Substitutions in a nanobody designed against 3-dehydroquinate dehydratase

The target, a bacterial 3-dehydroquinate dehydratase: MKKILVLNGPNLNKLGLREPEVYGSATLHDLEMMLANALPDLKFEFVQSNHEGTLIDALQQAEQNGFDGIIANFGGFSHTSVAILDALKLVSLPKVEVHFSNIHAREEFRERSLTAREMDGVIAGFGADSYLLGVLAVQSLLEKRAGKE

The starting design, a nanobody (VHH) of 125 residues: QVQLVESGGGSVQAGGSLRLSCAASGRTSSIYTMAWFRQAPGKERENVAVIWLLFDITYYAESVKGRFTISRDNAKNTVYLQMNSLKPEDTAVYYCAARPRRDGFPLYPEAYDYWGQGTQVTVSS

A model of the two together, with the target as the first chain:
Amino acid sequence: MKKILVLNGPNLNKLGLREPEVYGSATLHDLEMMLANALPDLKFEFVQSNHEGTLIDALQQAEQNGFDGIIANFGGFSHTSVAILDALKLVSLPKVEVHFSNIHAREEFRERSLTAREMDGVIAGFGADSYLLGVLAVQSLLEKRAGKE
Amino acid sequence: QVQLVESGGGSVQAGGSLRLSCAASGRTSSIYTMAWFRQAPGKERENVAVIWLLFDITYYAESVKGRFTISRDNAKNTVYLQMNSLKPEDTAVYYCAARPRRDGFPLYPEAYDYWGQGTQVTVSS
Repeated sequence: MKKILVLNGPNLNKLGLREPEVYGSATLHDLEMMLANALPDLKFEFVQSNHEGTLIDALQQAEQNGFDGIIANFGGFSHTSVAILDALKLVSLPKVEVHFSNIHAREEFRERSLTAREMDGVIAGFGADSYLLGVLAVQSLLEKRAGKE
Repeated sequence: QVQLVESGGGSVQAGGSLRLSCAASGRTSSIYTMAWFRQAPGKERENVAVIWLLFDITYYAESVKGRFTISRDNAKNTVYLQMNSLKPEDTAVYYCAARPRRDGFPLYPEAYDYWGQGTQVTVSS
């Protein structure tokens, strides 16, 4: 059974408290439950933090903790954090960055996700489904690596 | 645009089965997700099941998991809801919904642009 680490950066724990007419009423917990129940053959661990160091520690320890792949929404850190970028360089696991897009409308028109440079790919603009699609992308990368053996 | 037509509703006794169908027409190639929702009298419309069409990934509300199955036939542009082991609390109007947009949360009605008129399911004890 493959084990997927899902990282969420700053403020994503407050997703459901935003204006429902613009962002919907979905919480981070709702998203986690959707992923786990839609993909029951995968094991998930979810980590959200407003702190760079917590996210960096999770990245550094992911392979040792038995994770097979990573999806991450670094929130605002995606545009600013050299520290997370450098941590991503240390990670050999498949890793895909995801964005909601409609919660961060400006990000759809901005090309500068700093962290994206070290990700295997980026999925943005599908709202909550970006996470589902991100996991599918990680699975595809895992299949490709297994086929090389 | 997309039109959705549900069929297959009716009355059954508890423990019985029904199969609902939702036929889609119009610009169906743009549809990303289809879902079934239900609404009992005096209650909010709630998600029953979701299917992401490109990957055949499915989701089920906890109250129906193991009893209901969502499936599709691409050749007919039709989505089905097989409902087994029906209970009186499953009594509701069942709605098929579809969304082409990428925003929103697919378990919530607000994410869906297209809706059928609904079909009544009644489960007597």

The site on the target combined a largely hydrophobic helical surface (Leu31, Met34, Ala38, Leu132, Leu133 and Leu136) with the acidic Asp30 and Asp129. Next to it lay the target's loops around Ala26 and Phe126. Both chains are numbered sequentially here, without an antibody numbering scheme. All structures and effects on binding come from a prediction model, and none was measured in a laboratory.

In the starting design, the nanobody's CDR2 covered the helices with Trp52, Phe55, Ile57 and Tyr59. Its Tyr32 (CDR1), Trp52 and Arg99 (CDR3) converged on the target's Asp129. Further along CDR3, Arg102 met the target's Phe126 loop, while Phe105, Pro106 and Tyr108 lay over the area around Ala26, Asp30 and Met34. Each mutant was made from, and compared with, the best design up to that point, called the incumbent. Substitutions always refer to the nanobody.

Mutant 1. D103G, in CDR3, left predicted binding about the same. Asp103 had only grazed the target's Ser101, and the glycine made similarly faint contact with the target's Phe126 and Gly127. The acidic side chain apparently contributed little, and the starting design remained the incumbent.

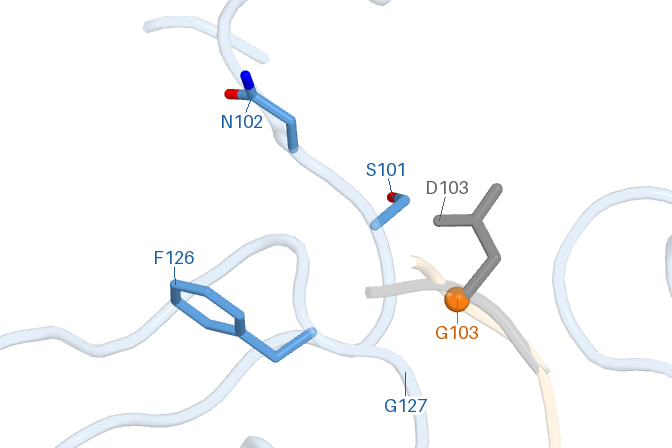
Close-up of D103G with the old side chain in gray, the new one in orange and the target's Ser101, Asn102, Phe126 and Gly127 in blue. Dashes in these pictures mark polar contacts in a single prediction; the discussion ignores those that don't recur across predictions.

Mutant 2. With F55Y, in CDR2, the modelled interface neither improved nor deteriorated. Tyrosine rested against the target's Leu133 and Leu136 just as phenylalanine had. The shared ring probably supplied what these leucines needed, and the added hydroxyl found no hydrogen-bond partner on the target. Phe55 stayed.

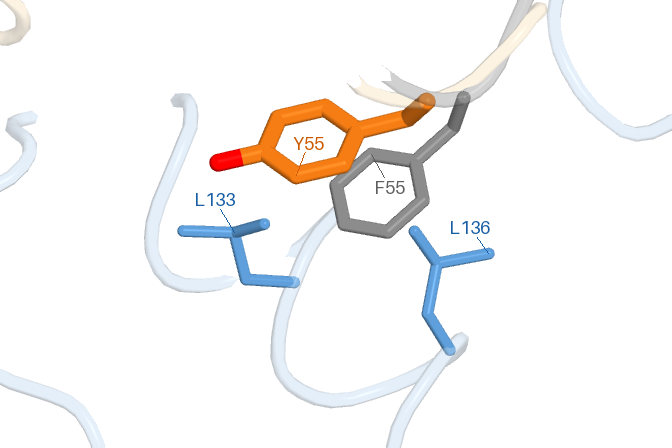
Close-up of F55Y with the target's Leu133 and Leu136.

Mutant 3. G104I, in CDR3, was predicted to diminish binding. Gly104 had lightly touched the target's Ala128, whereas isoleucine had no consistent contact with the target. Glycine can adopt backbone angles that are difficult for a β-branched residue, so the substitution may have strained the loop. It was discarded.

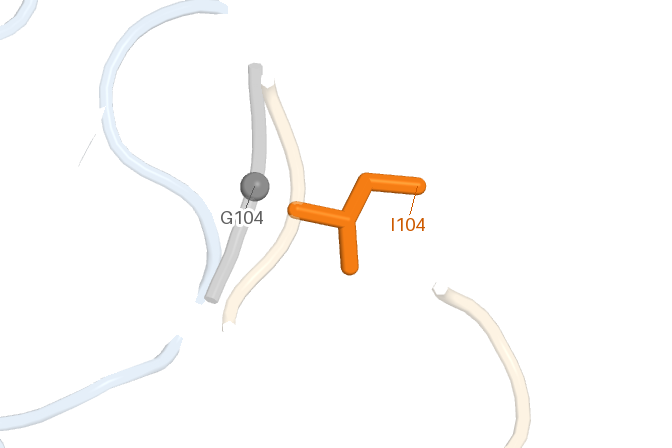
Close-up of G104I, with no target residue near enough to be drawn.

Mutant 4. Y108H, also in CDR3, made no appreciable difference to predicted binding. Tyr108 had leaned on the target's Ala26 and formed a hydrogen bond with its Asp30. Histidine kept the contact with Ala26 but lost the bond, which suggested that this exposed polar interaction was dispensable. The incumbent stood.

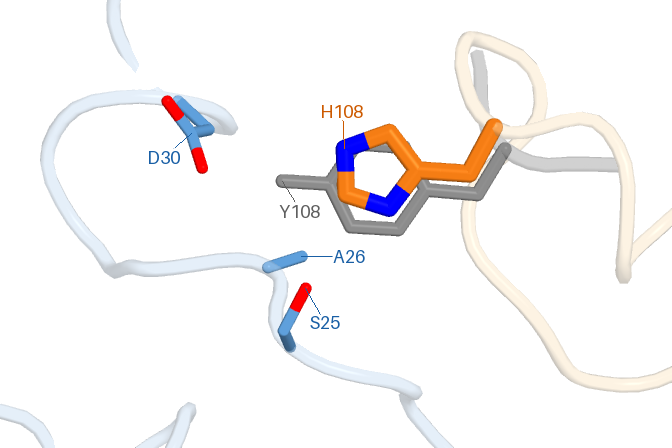
Close-up of Y108H with the target's Ser25, Ala26 and Asp30.

Mutant 5. When I57R in CDR2 was combined with D103L in CDR3, the modelled interface deteriorated. Ile57 had nestled among the target's Ala38, Leu39, Leu132 and Leu136, and arginine retained only Leu39. Leu103 merely brushed the target's Val22, Phe100, Gly125 and Gly127, adding little to the aspartate's faint contact. A charged side chain in a hydrophobic patch was the likelier cause, although the two substitutions were not tested separately. Neither was kept.

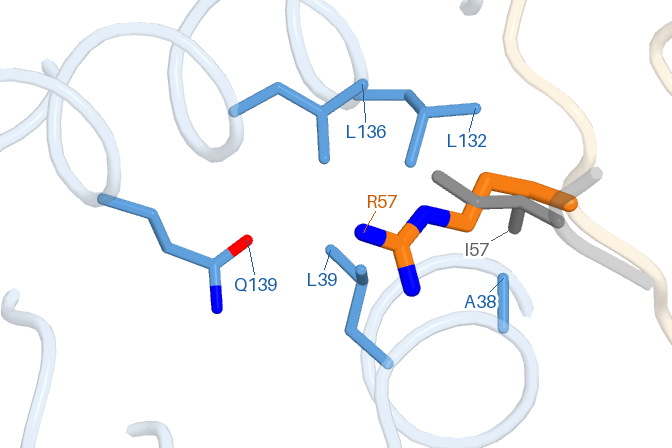
Close-up of I57R with the target's Ala38, Leu39, Leu132, Leu136 and Gln139.

Mutant 6. Predicted binding held steady with T58S, in CDR2. Threonine and serine both skimmed the target's Asn37 and Ala38, so the missing methyl group seemed unimportant. The neighboring Ile57 lost its contact with the target's Leu132 at no evident cost. Thr58 was retained.

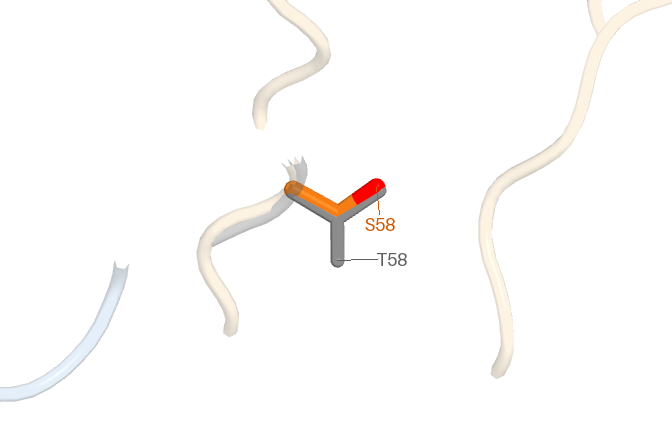
Close-up of T58S, with no target residue near enough to be drawn.

Mutant 7. The CDR3 substitution P106I was predicted to diminish binding. Pro106 had sat against the target's Met34, but the mutant could not be placed on the target with confidence, so its contacts were unknown. Proline restricts the backbone and may have held the loop in shape in a way that isoleucine, though hydrophobic, could not. The proline stayed.

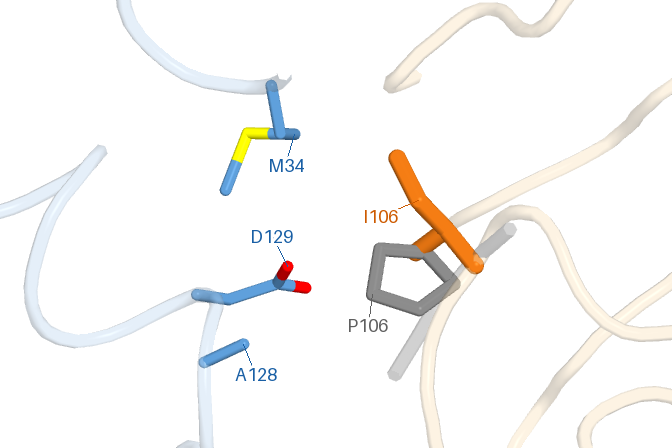
Close-up of P106I with the target's Met34, Ala128 and Asp129.

Mutant 8. Y108F and A111F were introduced together in CDR3, and the modelled interface improved. Phe108 gave up the tyrosine's hydrogen bond to the target's Asp30 but packed against both that residue and Ala26. Ala111 had made no lasting contact, whereas Phe111 reached the target's Tyr23 and Gly24. The nanobody's Gly104 also gained a backbone-to-backbone hydrogen bond with the target's Ala128. Covering additional surface with a ring was a plausible source of the gain, but the credit could not be divided between the substitutions. This double mutant became the incumbent.

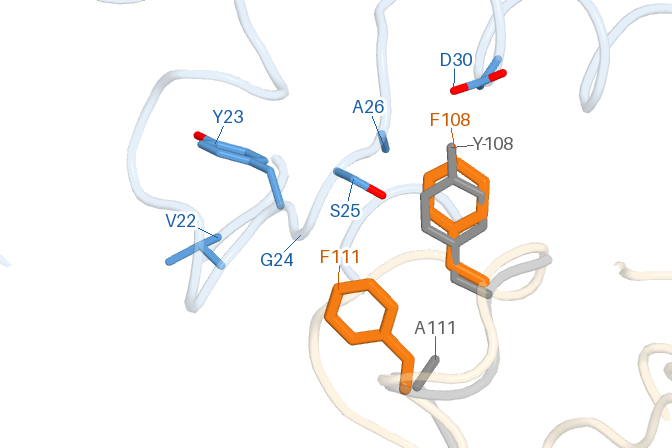
Close-up of Y108F and A111F with the target's Val22 to Ala26 and Asp30.

Mutant 9. P100V, in CDR3, was predicted to boost binding. Neither proline nor valine touched the target consistently, and the changes appeared elsewhere. The nanobody's Tyr32 gained a hydrogen bond to the target's Asp129, and Arg102 replaced its neighbor Arg101 against the target's Phe126. Removing the proline's constraint may have let the loop settle differently, an indirect effect that the contacts could not establish. Val100 was carried forward in the new incumbent.

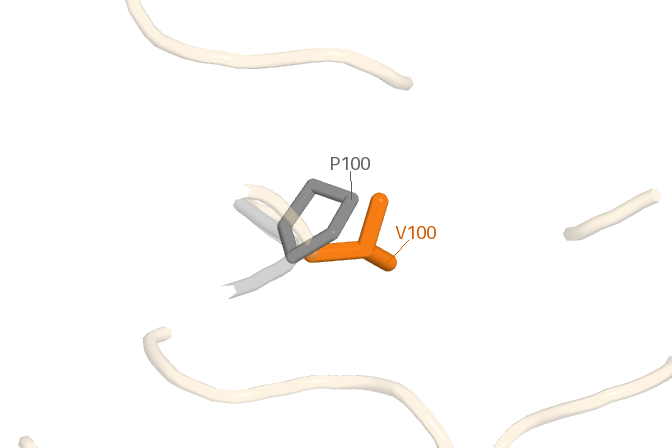
Close-up of P100V, with no target residue near enough to be drawn.

Mutant 10. The modelled interface was about as good with L54K, in CDR2, as without it. Neither residue engaged the target steadily, which probably explained why a charge was tolerated here. The hydrogen bond from the nanobody's Tyr32 to the target's Asp129 disappeared without a noticeable penalty. The substitution was not adopted.

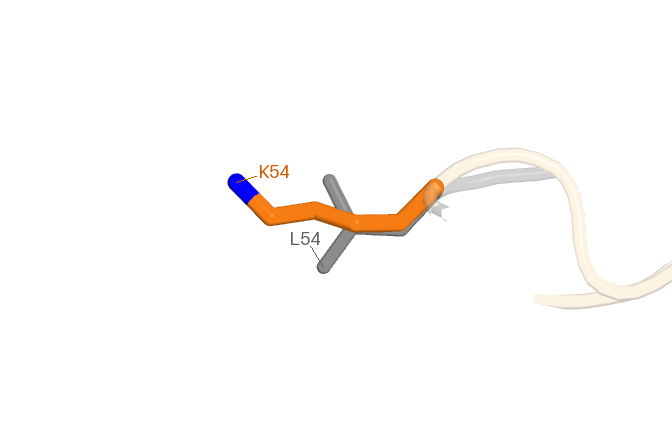
Close-up of L54K, with no target residue near enough to be drawn.

Mutant 11. With R99Y and G104T, both in CDR3, the modelled interface deteriorated sharply. Arg99 had formed a salt bridge with the target's Asp129, for which tyrosine offered only a neutral hydrogen bond. Thr104 preserved the glycine's backbone bond to the target's Ala128, but the nanobody's Phe108 and Phe111 lost contact with the target's Ser25 and Gly24, respectively. Both the lost charge pairing and a branched residue at position 104 could have contributed. The pair was rejected.

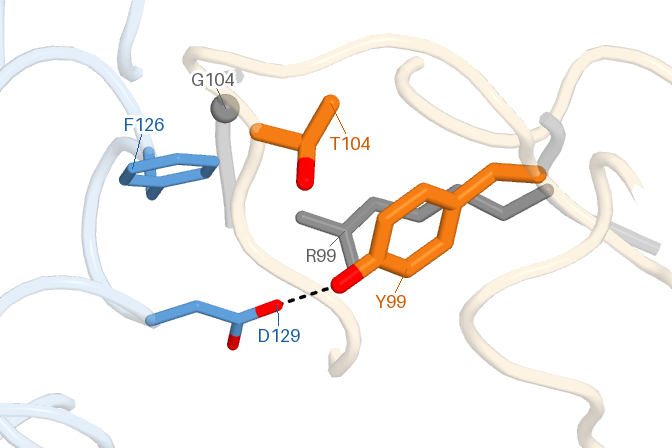
Close-up of R99Y and G104T with the target's Phe126 and Asp129.

Mutant 12. R99G with G104P, at the same positions, was predicted to diminish binding greatly. No reliable arrangement of the complex emerged, so the new contacts could not be read. Chemically, Gly99 had no side chain to pair with the target's Asp129, and Pro104 was rigid and lacked a backbone NH. Either change could have been damaging, and the incumbent was unchanged.

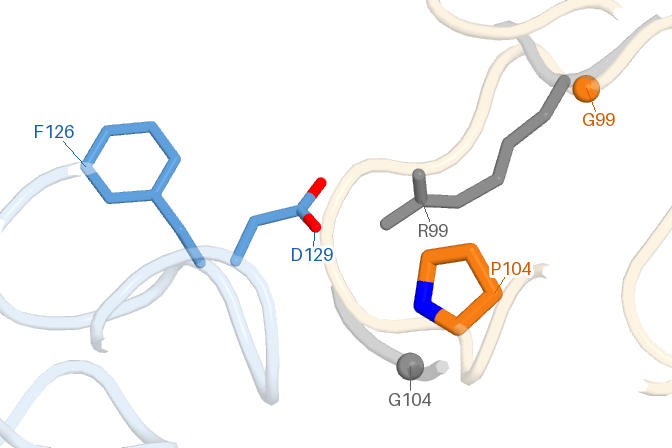
Close-up of R99G and G104P with the target's Phe126 and Asp129.

Mutant 13. The modelled interface deteriorated with F105L, in CDR3. Leucine touched the same target residues as phenylalanine (Ala26, Asp30, Leu31, Met34 and Ala128), but being smaller, it presumably filled the space between them less well. Elsewhere, the nanobody's Arg102 gained a backbone hydrogen bond with the target's Gly127, while Tyr32 lost its bond to Asp129 and Phe108 its contact with Ser25. Phe105 was kept.

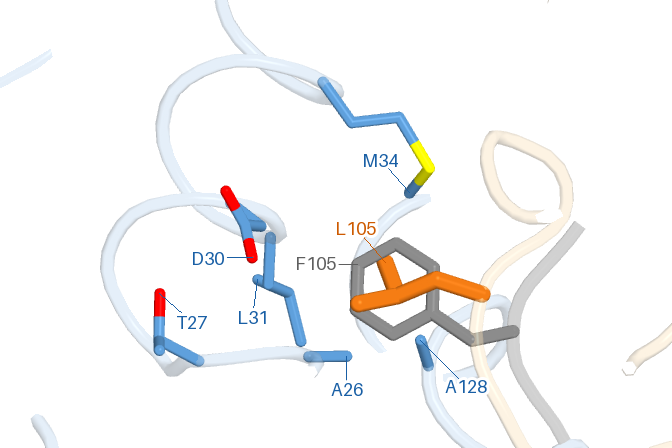
Close-up of F105L with the target's Ala26, Thr27, Asp30, Leu31, Met34 and Ala128.

Mutant 14. T58S, repeated on the current incumbent, again left predicted binding essentially unchanged. Either residue made only glancing contact with the target's Asn37 and Ala38, as expected of a peripheral position. Threonine stayed in place.

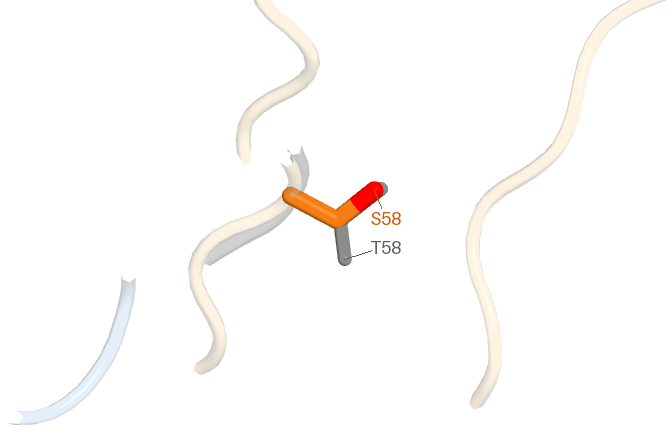
Close-up of T58S, with no target residue close enough to appear.

Mutant 15. In CDR1, Y32W was predicted to boost binding. Tyr32 had both packed against the target's Asp129 and formed a hydrogen bond with it. Tryptophan, which can donate through its ring NH, kept the bond but not the packing, while the nanobody's Phe111 gained contact with the target's Val22. The larger ring may have steadied the adjacent loops, though the contacts did not fully explain the gain. This mutant took over as the incumbent.

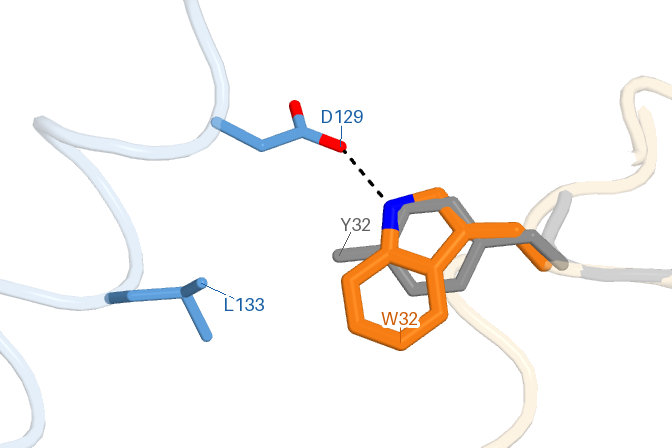
Close-up of Y32W with the target's Asp129 and Leu133.

Mutant 16. F111L, in CDR3, caused the modelled interface to deteriorate. Phe111 had spread across the target's Val22, Tyr23 and Gly24, whereas leucine only just reached Val22. The nanobody's Phe108 also lost contact with the target's Asp30. Hydrophobicity alone was apparently insufficient without the ring's reach and flat face, and Phe111 was retained.

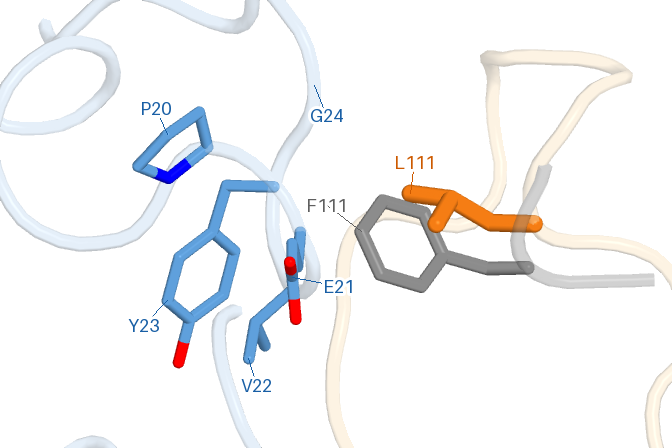
Close-up of F111L with the target's Pro20, Glu21, Val22, Tyr23 and Gly24.

Mutant 17. G104N, in CDR3, was predicted to diminish binding. Asparagine maintained the backbone hydrogen bond with the target's Ala128, so the contacts offered no explanation. Every replacement at this position, alone or paired, had fared worse than glycine, suggesting that the loop needed its flexibility or had no room for a side chain. The substitution was dropped.

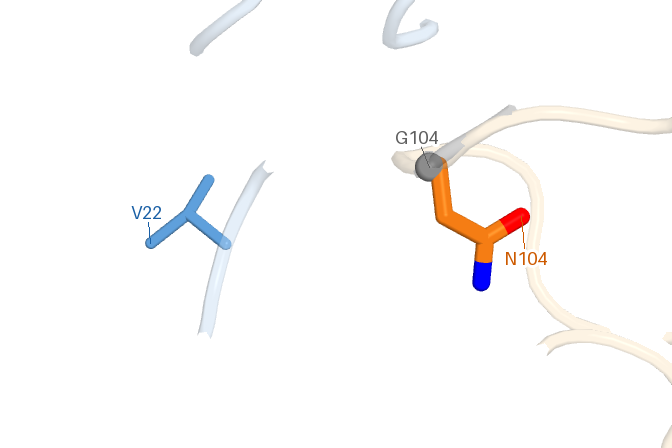
Close-up of G104N with the target's Val22.

The best design overall was mutant 15, which carried Y32W, P100V, Y108F and A111F. Its modelled interface was confidently predicted and greatly improved over the start.

Its sequence: QVQLVESGGGSVQAGGSLRLSCAASGRTSSIWTMAWFRQAPGKERENVAVIWLLFDITYYAESVKGRFTISRDNAKNTVYLQMNSLKPEDTAVYYCAARVRRDGFPLFPEFYDYWGQGTQVTVSS

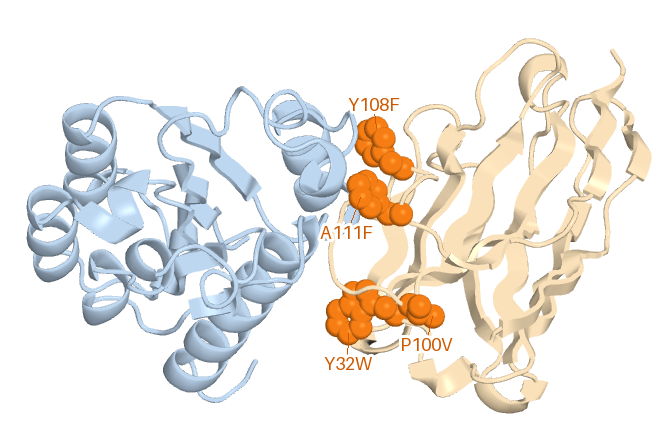
The whole final complex, with the target in pale blue, the nanobody in pale orange and the side chains that differ from the start as orange spheres.

For this target, the predictions favored hydrophobic cover for the helices and polar partners for Asp129. In CDR2, Trp52, Phe55, Ile57 and Tyr59 covered the surface from the target's Met34 to its Leu136, with tyrosine equally acceptable at position 55. The target's Asp129 was served by a positive charge from Arg99 and hydrogen bonds from Trp52 and Trp32. At the edges, the framework residues Glu62 and Lys65 formed hydrogen bonds with the target's Asn37, and Arg102 lay against its Phe126.

In CDR3, the predictions favored aromatic rings: Phe105 between the target's Leu31, Met34 and Ala128, a ring at position 108 over its Ala26, and Phe111 on its Val22 to Gly24. They also favored Gly104, Pro106 (which joined Leu107 against the target's Met34) and valine over proline at position 100, probably for reasons of loop shape. The substitutions tried at positions 54 and 58, and glycine at 103, made little difference. The changes to avoid were a side chain at position 104, isoleucine at 106 and leucine at 105 or 111. On the less certain evidence of double mutants, the predictions also argued against placing a charge at position 57 or removing the one at position 99.